Side-chain changes in a minibinder directed at ribosomal protein L13

The target was 50S ribosomal protein L13 from the Parcubacteria group. The site comprised several helices and adjoining loops, with lysines and arginines set among nonpolar residues. All structures and binding effects here are model predictions, not experimental findings.

Target sequence: MKHTIDAENKVLGRVANEAARLLLGKDSPAFQKNIVAGNVVEVINAGKMKMPEEKMMAEKYASHSGYPGSQKLISRKEVVEKKGVEALVRRAVYKMLPKNRLQDIRIKTLKVVK

Starting binder: GLSEEDAIEIRKELLKARENDDVGGINELIKRLSKKFGVSEDDLGYMKYLFDEYFEEFRSDRSLAVRVLRRVAQ

Folding the sequences together gives this model.
């Protein structure tokens, strides 16, 4: 099955969560966690996502003393600047999929278009 | 804004969902948390994203997680 998600005016987390659900096939009566559902998911208008500045910088503003040994927290703005919005969405979806050997297979049927 | 106690509860729910790989139930969780705590679904969606990205950090450092959640909800 082929699914299209229009990301325009939606926030990253909601776009990525819906894409992950569709890649897993949870909307299908035939869902099984250990089986690839064969769904193809396309995210369009990823460049038009709702990305308010305050939210894009939240993890940086909340870090105590800036960098208390948890230098892993990087802003969504920084990821977009360095890798592009398509990579941001793909990584977000990837991180939401179950951590098993199917993770790399499932992500291959995701297409993200600016 | 979001109280510290409410942020602690939201953190627990988001960690639980990730630990159980509950991808299909996330939309209902977001709606339930939004109704219970008065946080927009958009903000909760972003909170969910951050928790998937930084799961180990937010699991091990409650204070950091709470501060981030409260910042998102501002």
């Amino acid at each position: 099955m082929k699914h299209t998600i229009d990301a325009e005016n939606k926030v990253l987390g909601r776009v990525a969560n819906e894409a992950a659900r569709l890649l897993l096939g949870k909307d299908s009566p035939a869902f099984q966690k250990n089986i690839v559902a064969g769904n193809v998911v396309e995210v369009i208008n990823a460049g038009k996502m709702k990305m308010p500045e305050e939210k894009m910088m939240a993890e940086k503003y909340a870090s105590h003393s800036g960098y208390p040994g948890s230098q892993k927290l990087i802003s969504r703005k920084e990821v977009v600047e360095k890798k592009g919005v398509e990579a941001l969405v793909r990584r977000a979806v990837y991180k939401m999929l179950p951590k098993n050997r199917l993770q790399d297979i499932r992500i291959k049927t995701l297409k993200v278009v600016k | 804004g979001l109280s510290e106690e409410d942020a602690i509860e939201i953190r627990k729910e988001l960690l639980k969902a990730r630990e159980n790989d509950d991808v299909g139930g996330i939309n209902e969780l977001i709606k339930r948390l939004s109704k219970k705590f008065g946080v927009s679904e958009d903000d909760l969606g972003y909170m969910k994203y951050l928790f998937d990205e930084y799961f180990e950090e937010f699991r091990s450092d409650r204070s950091l997680a709470v501060r981030v959640l409260r910042r998102v909800a501002q």

Changes were made only in the binder. Each trial was built on and compared with the reference, the best design up to that point, which was initially the starting binder.

Trial 1 changed Asp42 to Asn, Val68 to Trp and Val72 to Asp. Asp42 had formed salt bridges with target Arg14 and Lys50, Val68 touched target Ala62, and the Val72 backbone hydrogen-bonded to target Lys55. After these changes, predicted affinity was much lower. No reliable pose emerged, leaving lost charge pairing as only one possible cause.

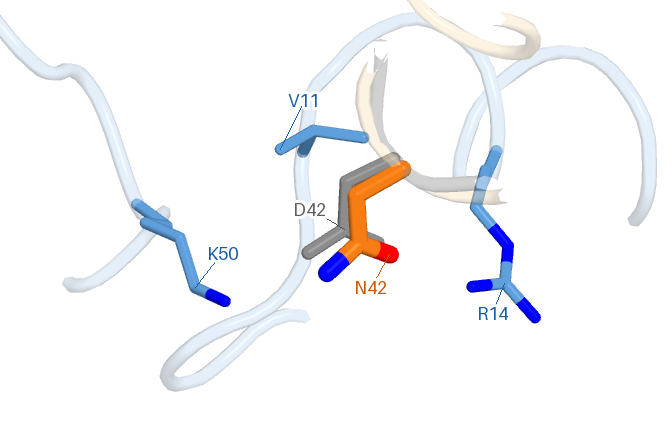
Asp42 to Asn, overlaid on the earlier pose near target Val11, Arg14 and Lys50, with the old side chain gray, the new orange and target residues blue. Dashes in these pictures mark polar contacts in a single prediction; some don't hold up in repeat predictions, and the text doesn't count them.

Trial 2 changed Asp43 to Gln and Arg71 to Ile. Asp43 had paired with target Lys55, and Arg71 lay against target Ala58 and Tyr61. Modelled binding dropped sharply. The binder could not be placed with confidence, and either the lost charge pair or the shorter side chain at 71 may have contributed.

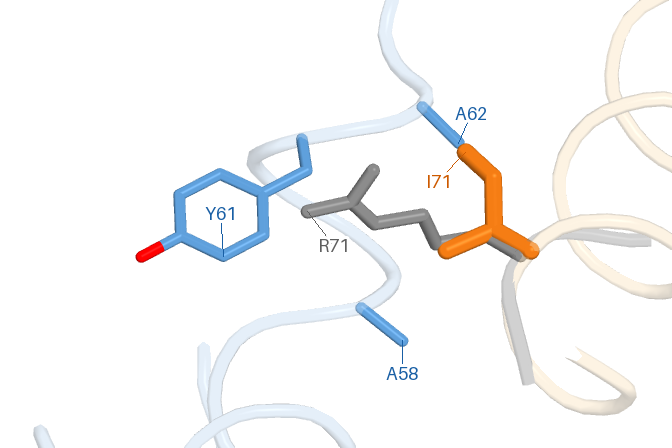
Arg71 to Ile, overlaid on the earlier pose near target Ala58, Tyr61 and Ala62.

Trial 3 changed Asp21 to Asn, Asn27 to Glu and Tyr46 to Trp. Asp21 had touched target Pro98, Asn27 grazed target Glu18 and Arg21, and Tyr46 met target Lys55 and Arg76. Relative to the reference, the predicted association strengthened, and this variant replaced it. Asn21 kept its contact, Glu27 paired with target Arg14, and Trp46 additionally reached target Val11, Leu12 and Met56. Both charge pairing and wider nonpolar coverage plausibly helped.

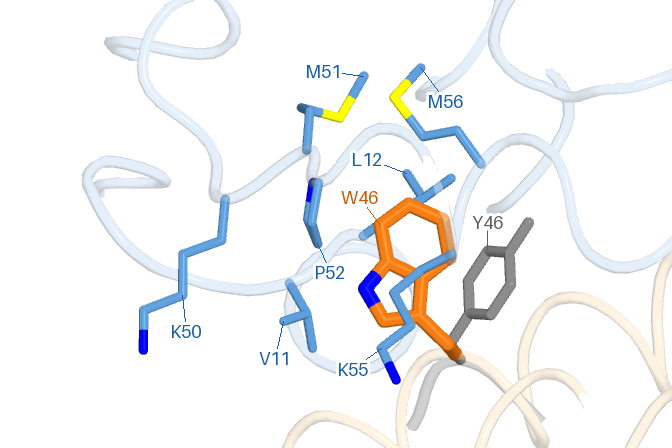
Tyr46 to Trp, with target Val11, Leu12, Lys55 and Met56.

Trial 4 changed loop residue Tyr54 to Arg. The tyrosine had touched target Glu59 and Leu73 and hydrogen-bonded to target Arg76 and the Ile74 backbone. Computed affinity was higher, and Arg54 was carried forward. It kept the Leu73 contact and backbone bond and added a salt bridge to Glu59, which apparently outweighed repulsion from Arg76.

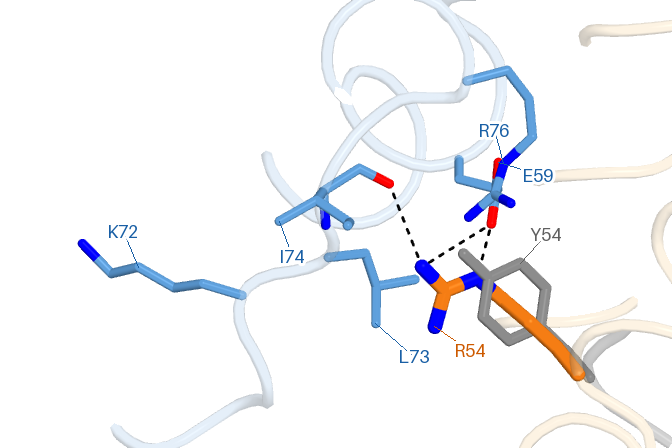
Tyr54 to Arg, with target Glu59, Leu73, Ile74 and Arg76.

Trial 5 changed Arg18 to Ala, Glu27 to Gln and Glu41 to Tyr. Arg18 had bonded to the target Lys95 backbone, and both glutamates paired with target Arg14. Predicted binding fell steeply. No dependable pose remained, perhaps because these polar anchors were removed together.

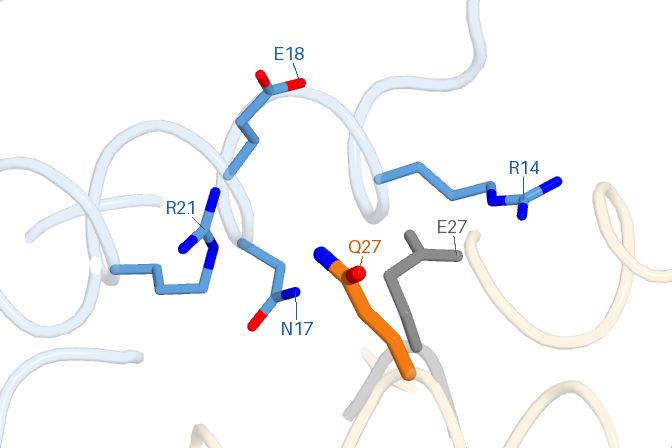
Glu27 to Gln, overlaid on the earlier pose near target Arg14, Asn17, Glu18 and Arg21.

Trial 6 changed Trp46, in the third helix, back to Tyr. The indole had covered target Val11, Pro52, Lys55 and Met56. This greatly weakened the modelled association. Tyr46 hydrogen-bonded to the Lys55 backbone but lost Val11 and Pro52, suggesting that broad ring coverage mattered more than an extra polar bond.

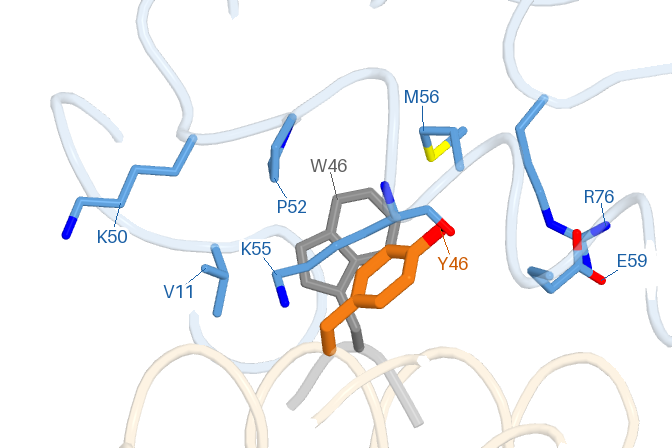
Trp46 to Tyr, with target Val11, Pro52, Lys55 and Met56.

Trial 7 changed Val72, whose backbone bonded to target Lys55, to Asp. Expected affinity was far lower. The bond survived, but the pose shifted, separating binder Asp42 from target Arg14 and binder Trp46 from target Met56. A charge here may have disturbed the seating of the binder's last helix.

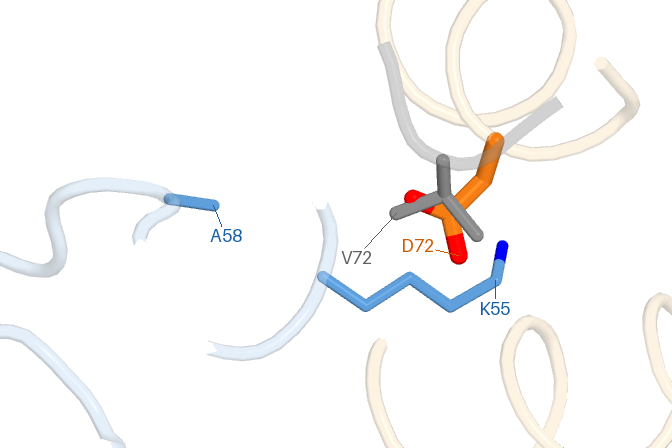
Val72 to Asp, with target Lys55 and Ala58.

Trial 8 changed Asn21 to Asp, Asp52 to Phe and Arg67 to Lys. Asn21 had touched target Pro98, Asp52 touched target Met96, and Arg67 hydrogen-bonded to target Ser65 and the Ala62 backbone. Computed binding dropped markedly. Asp21 only brushed target Lys26, while Phe52 and Lys67 found no lasting partner, so the loss may have been shared.

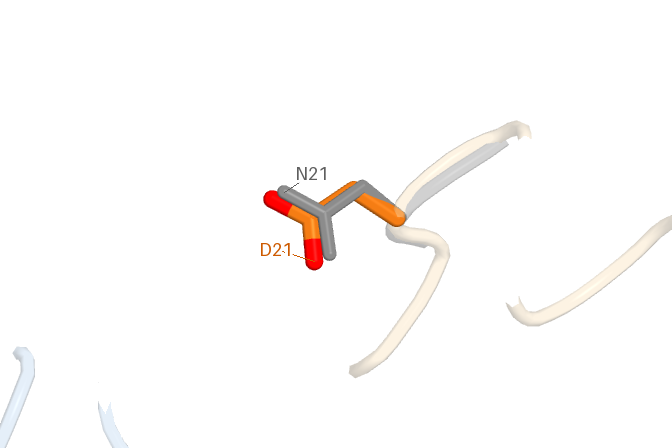
Asn21 to Asp, with the old binder overlaid on the new pose and no target residue close enough to draw.

Trial 9 changed Ile30 to Asn, Arg54 to Lys and Arg67 to Ala. Ile30 had grazed target Arg14, and the arginines held their polar bonds around target Glu59 and Ala62. The predicted association weakened greatly. Asn30 and Ala67 made little or no contact, and Lys54 kept only target Leu73. Positive charge alone seemed unable to reproduce arginine's bonding.

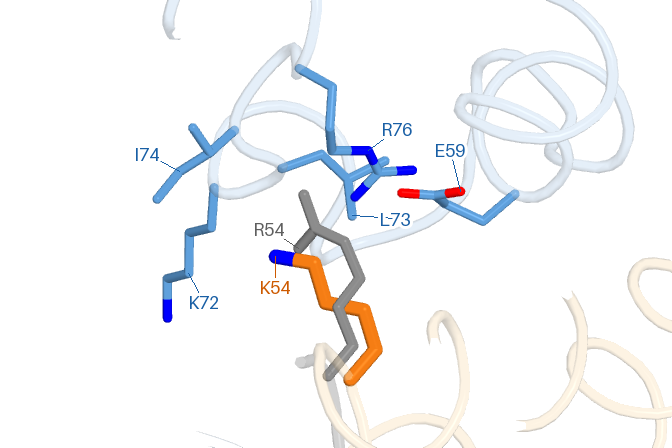
Arg54 to Lys, with target Glu59, Leu73 and Ile74.

Trial 10 changed Glu27 to Gln and Arg54 to Tyr, at positions paired with target Arg14 and Glu59, respectively. Afterward, modelled affinity was much lower. Gln27 merely skimmed target Asn17 and Glu18, and Tyr54 resumed its earlier contacts. The loss of both salt bridges was the likely cause.

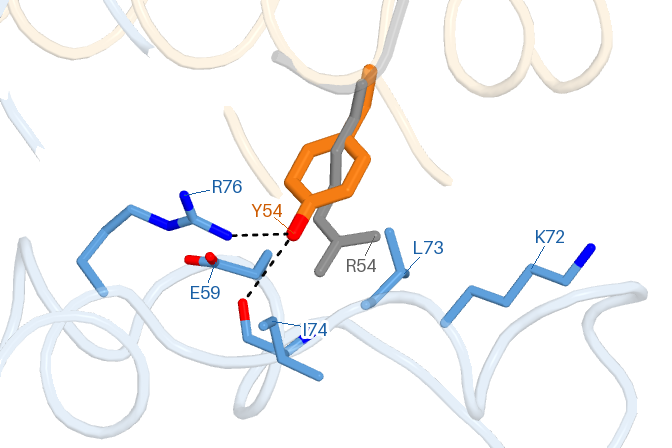
Arg54 to Tyr, with target Glu59, Leu73, Ile74 and Arg76.

Trial 11 changed Ile26 to Met, Glu41 to Leu and Leu50 to Phe. Ile26 had touched target Asn17, Glu41 paired with target Arg14, and Leu50 met target Glu59 and Arg76. Expected binding fell sharply. Met26 kept its contact, and Phe50 traded Arg76 for target Ala58. Both Leu41 and binder Asp42 lacked salt bridges to Arg14, a plausible source of the decline.

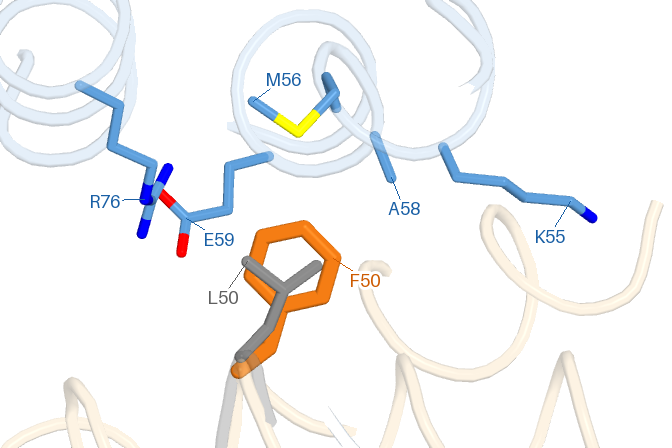
Leu50 to Phe, with target Ala58, Glu59 and Arg76.

Trial 12 changed Asn21 to Trp, Glu53 to Lys and Arg71 to Lys. Asn21 had touched target Pro98, Glu53 paired with target Arg76 and Arg91, and Arg71 met target Ala58 and Tyr61. The computed association became far weaker. Trp21 added contact with target Leu97 and Lys71 kept its partners, but Lys53 left both arginines for target Glu59, probably a poor exchange.

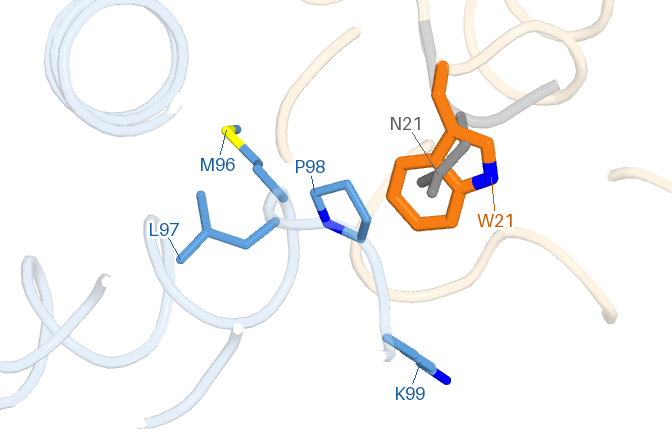
Asn21 to Trp, with target Met96, Leu97, Pro98 and Lys99.

Trial 13 changed Arg54, the partner of target Glu59 and the Ile74 backbone, to Trp. Predicted affinity was much lower. The indole lay against target Leu73 and Ile74 and hydrogen-bonded to Glu59, which apparently could not replace the salt bridge and backbone bond.

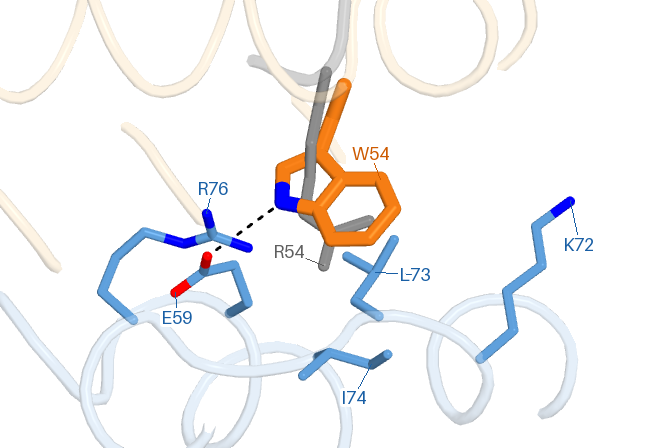
Arg54 to Trp, with target Glu59, Leu73 and Ile74.

Trial 14 changed Glu27, which paired with target Arg14 from the second helix, to Tyr. Modelled binding dropped steeply. No trustworthy pose was found. The lost charge, the ring's bulk or both may have been responsible.

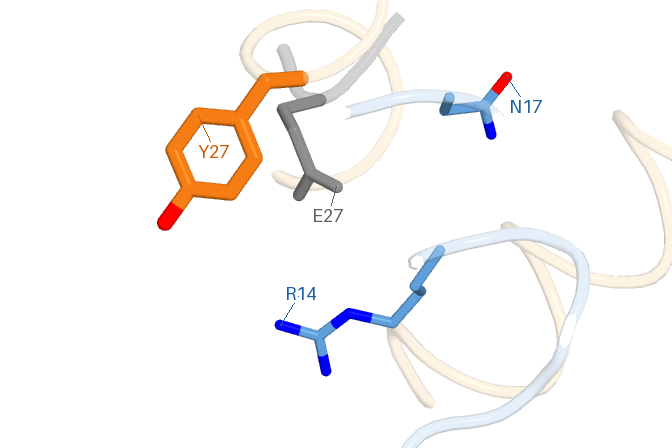
Glu27 to Tyr, with target Arg14 and Asn17.

Trial 15 changed Asn21 to Leu and Leu50 to Lys. Asn21 had rested on target Pro98, and Leu50 on target Glu59 and Arg76. Relative to the reference, the expected association weakened greatly. Leu21 made no persistent contact. Lys50 paired with Glu59 but sat near the positive Arg76, and may have crowded binder Arg54, which lost its packing on Glu59.

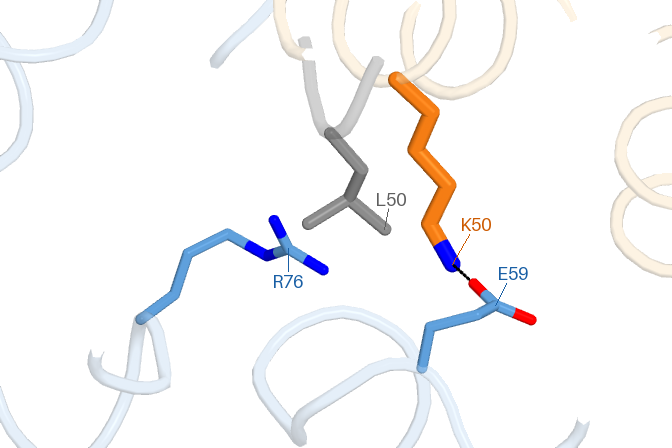
Leu50 to Lys, with target Glu59 and Arg76.

Trial 16 changed Gly45 to His and Asp52 to Asn. Gly45 had skimmed target Val11, Gly13 and Arg14, and Asp52 touched target Met96. Computed affinity was higher, and both changes entered the reference. His45 lay against Gly13 and Arg14, while Asn52 only grazed target Lys95 and Met96. The ring may have filled space that glycine left empty, although it was not tested alone.

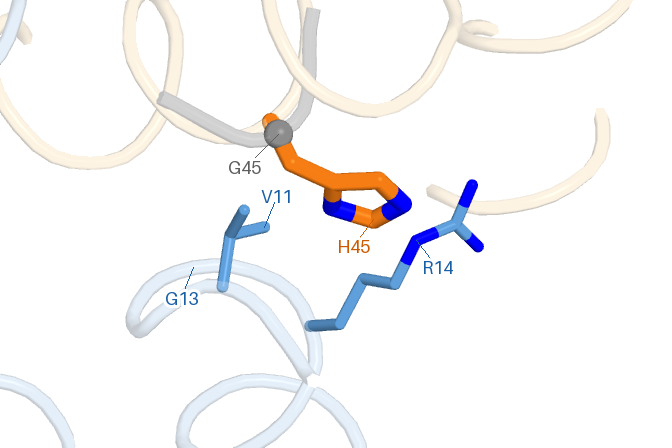
Gly45 to His, with target Val11, Gly13 and Arg14.

Trial 17 changed Val23 to Asp and Asn52 back to Asp. Val23 had nestled against target Ala20, Arg21 and Leu24, and Asn52 brushed target Lys95 and Met96. Predicted binding dropped. Asp52 touched Met96, while Asp23 left its patch to pair with target Lys26, possibly giving up more in nonpolar packing than it gained.

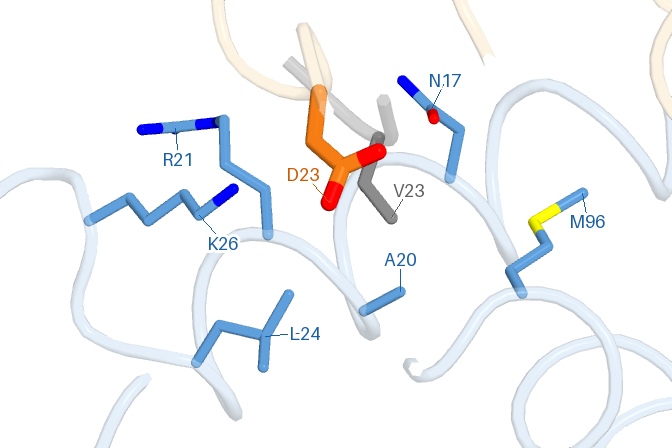
Val23 to Asp, with target Ala20, Arg21, Leu24 and Lys26.

Trial 18 changed Gly24 to Ala, Lys48 to Val and Leu69 to Phe, none of which had consistently touched the target. The modelled association strengthened, and all three were kept. Ala24 and Val48 grazed target Arg21 and Met96, respectively, Phe69 stayed clear, and binder Arg71 gained a salt bridge to target Glu54. The changed residues' own contacts did not explain the gain.

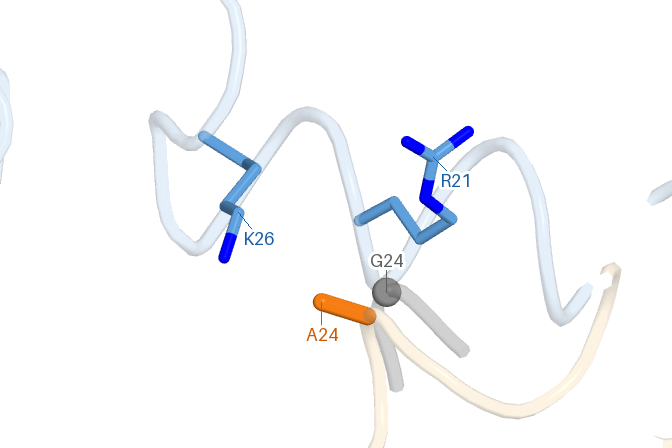
Gly24 to Ala, with target Arg21 and Lys26.

This variant was the best overall, with a confidently modelled interface and predicted binding far better than at the start. It carried Asn21, Ala24, Glu27, His45, Trp46, Val48, Asn52, Arg54 and Phe69.

Final binder: GLSEEDAIEIRKELLKARENNDVAGIEELIKRLSKKFGVSEDDLHWMVYLFNERFEEFRSDRSLAVRVFRRVAQ

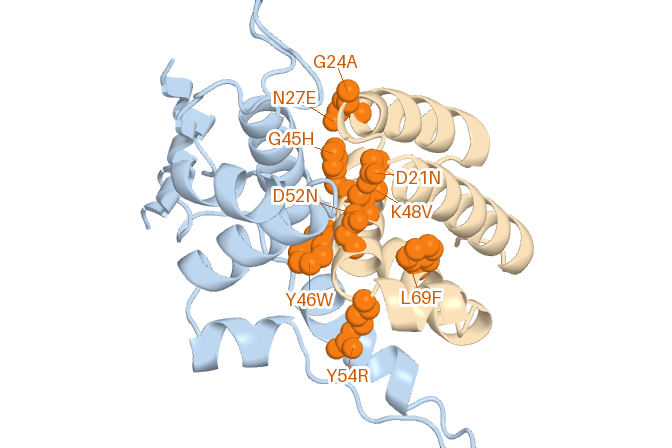
The final complex, with the target pale blue, the binder pale orange and side chains differing from the start as orange spheres.

The predictions favored acidic binder residues facing the target's positive charges: Glu27, Glu41 and Asp42 at Arg14, Asp43 at Lys55, and Glu53 at Arg76 and Arg91. They also favored a broad indole at binder position 46, over target Val11, Lys55 and Met56, and arginine at 54, beside target Glu59 and Leu73. Single changes supported binder Glu27, Trp46, Arg54 and Val72. Evidence for the other acids, for nonpolar Val23 and Leu50, for His45 and for arginines at 18, 67 and 71 came only from combined changes. The predictions argued against removing the interface acids, shrinking the ring at 46, placing an aromatic residue at 27 or 54, and introducing charge at 72 or, less certainly, at 23 and 50.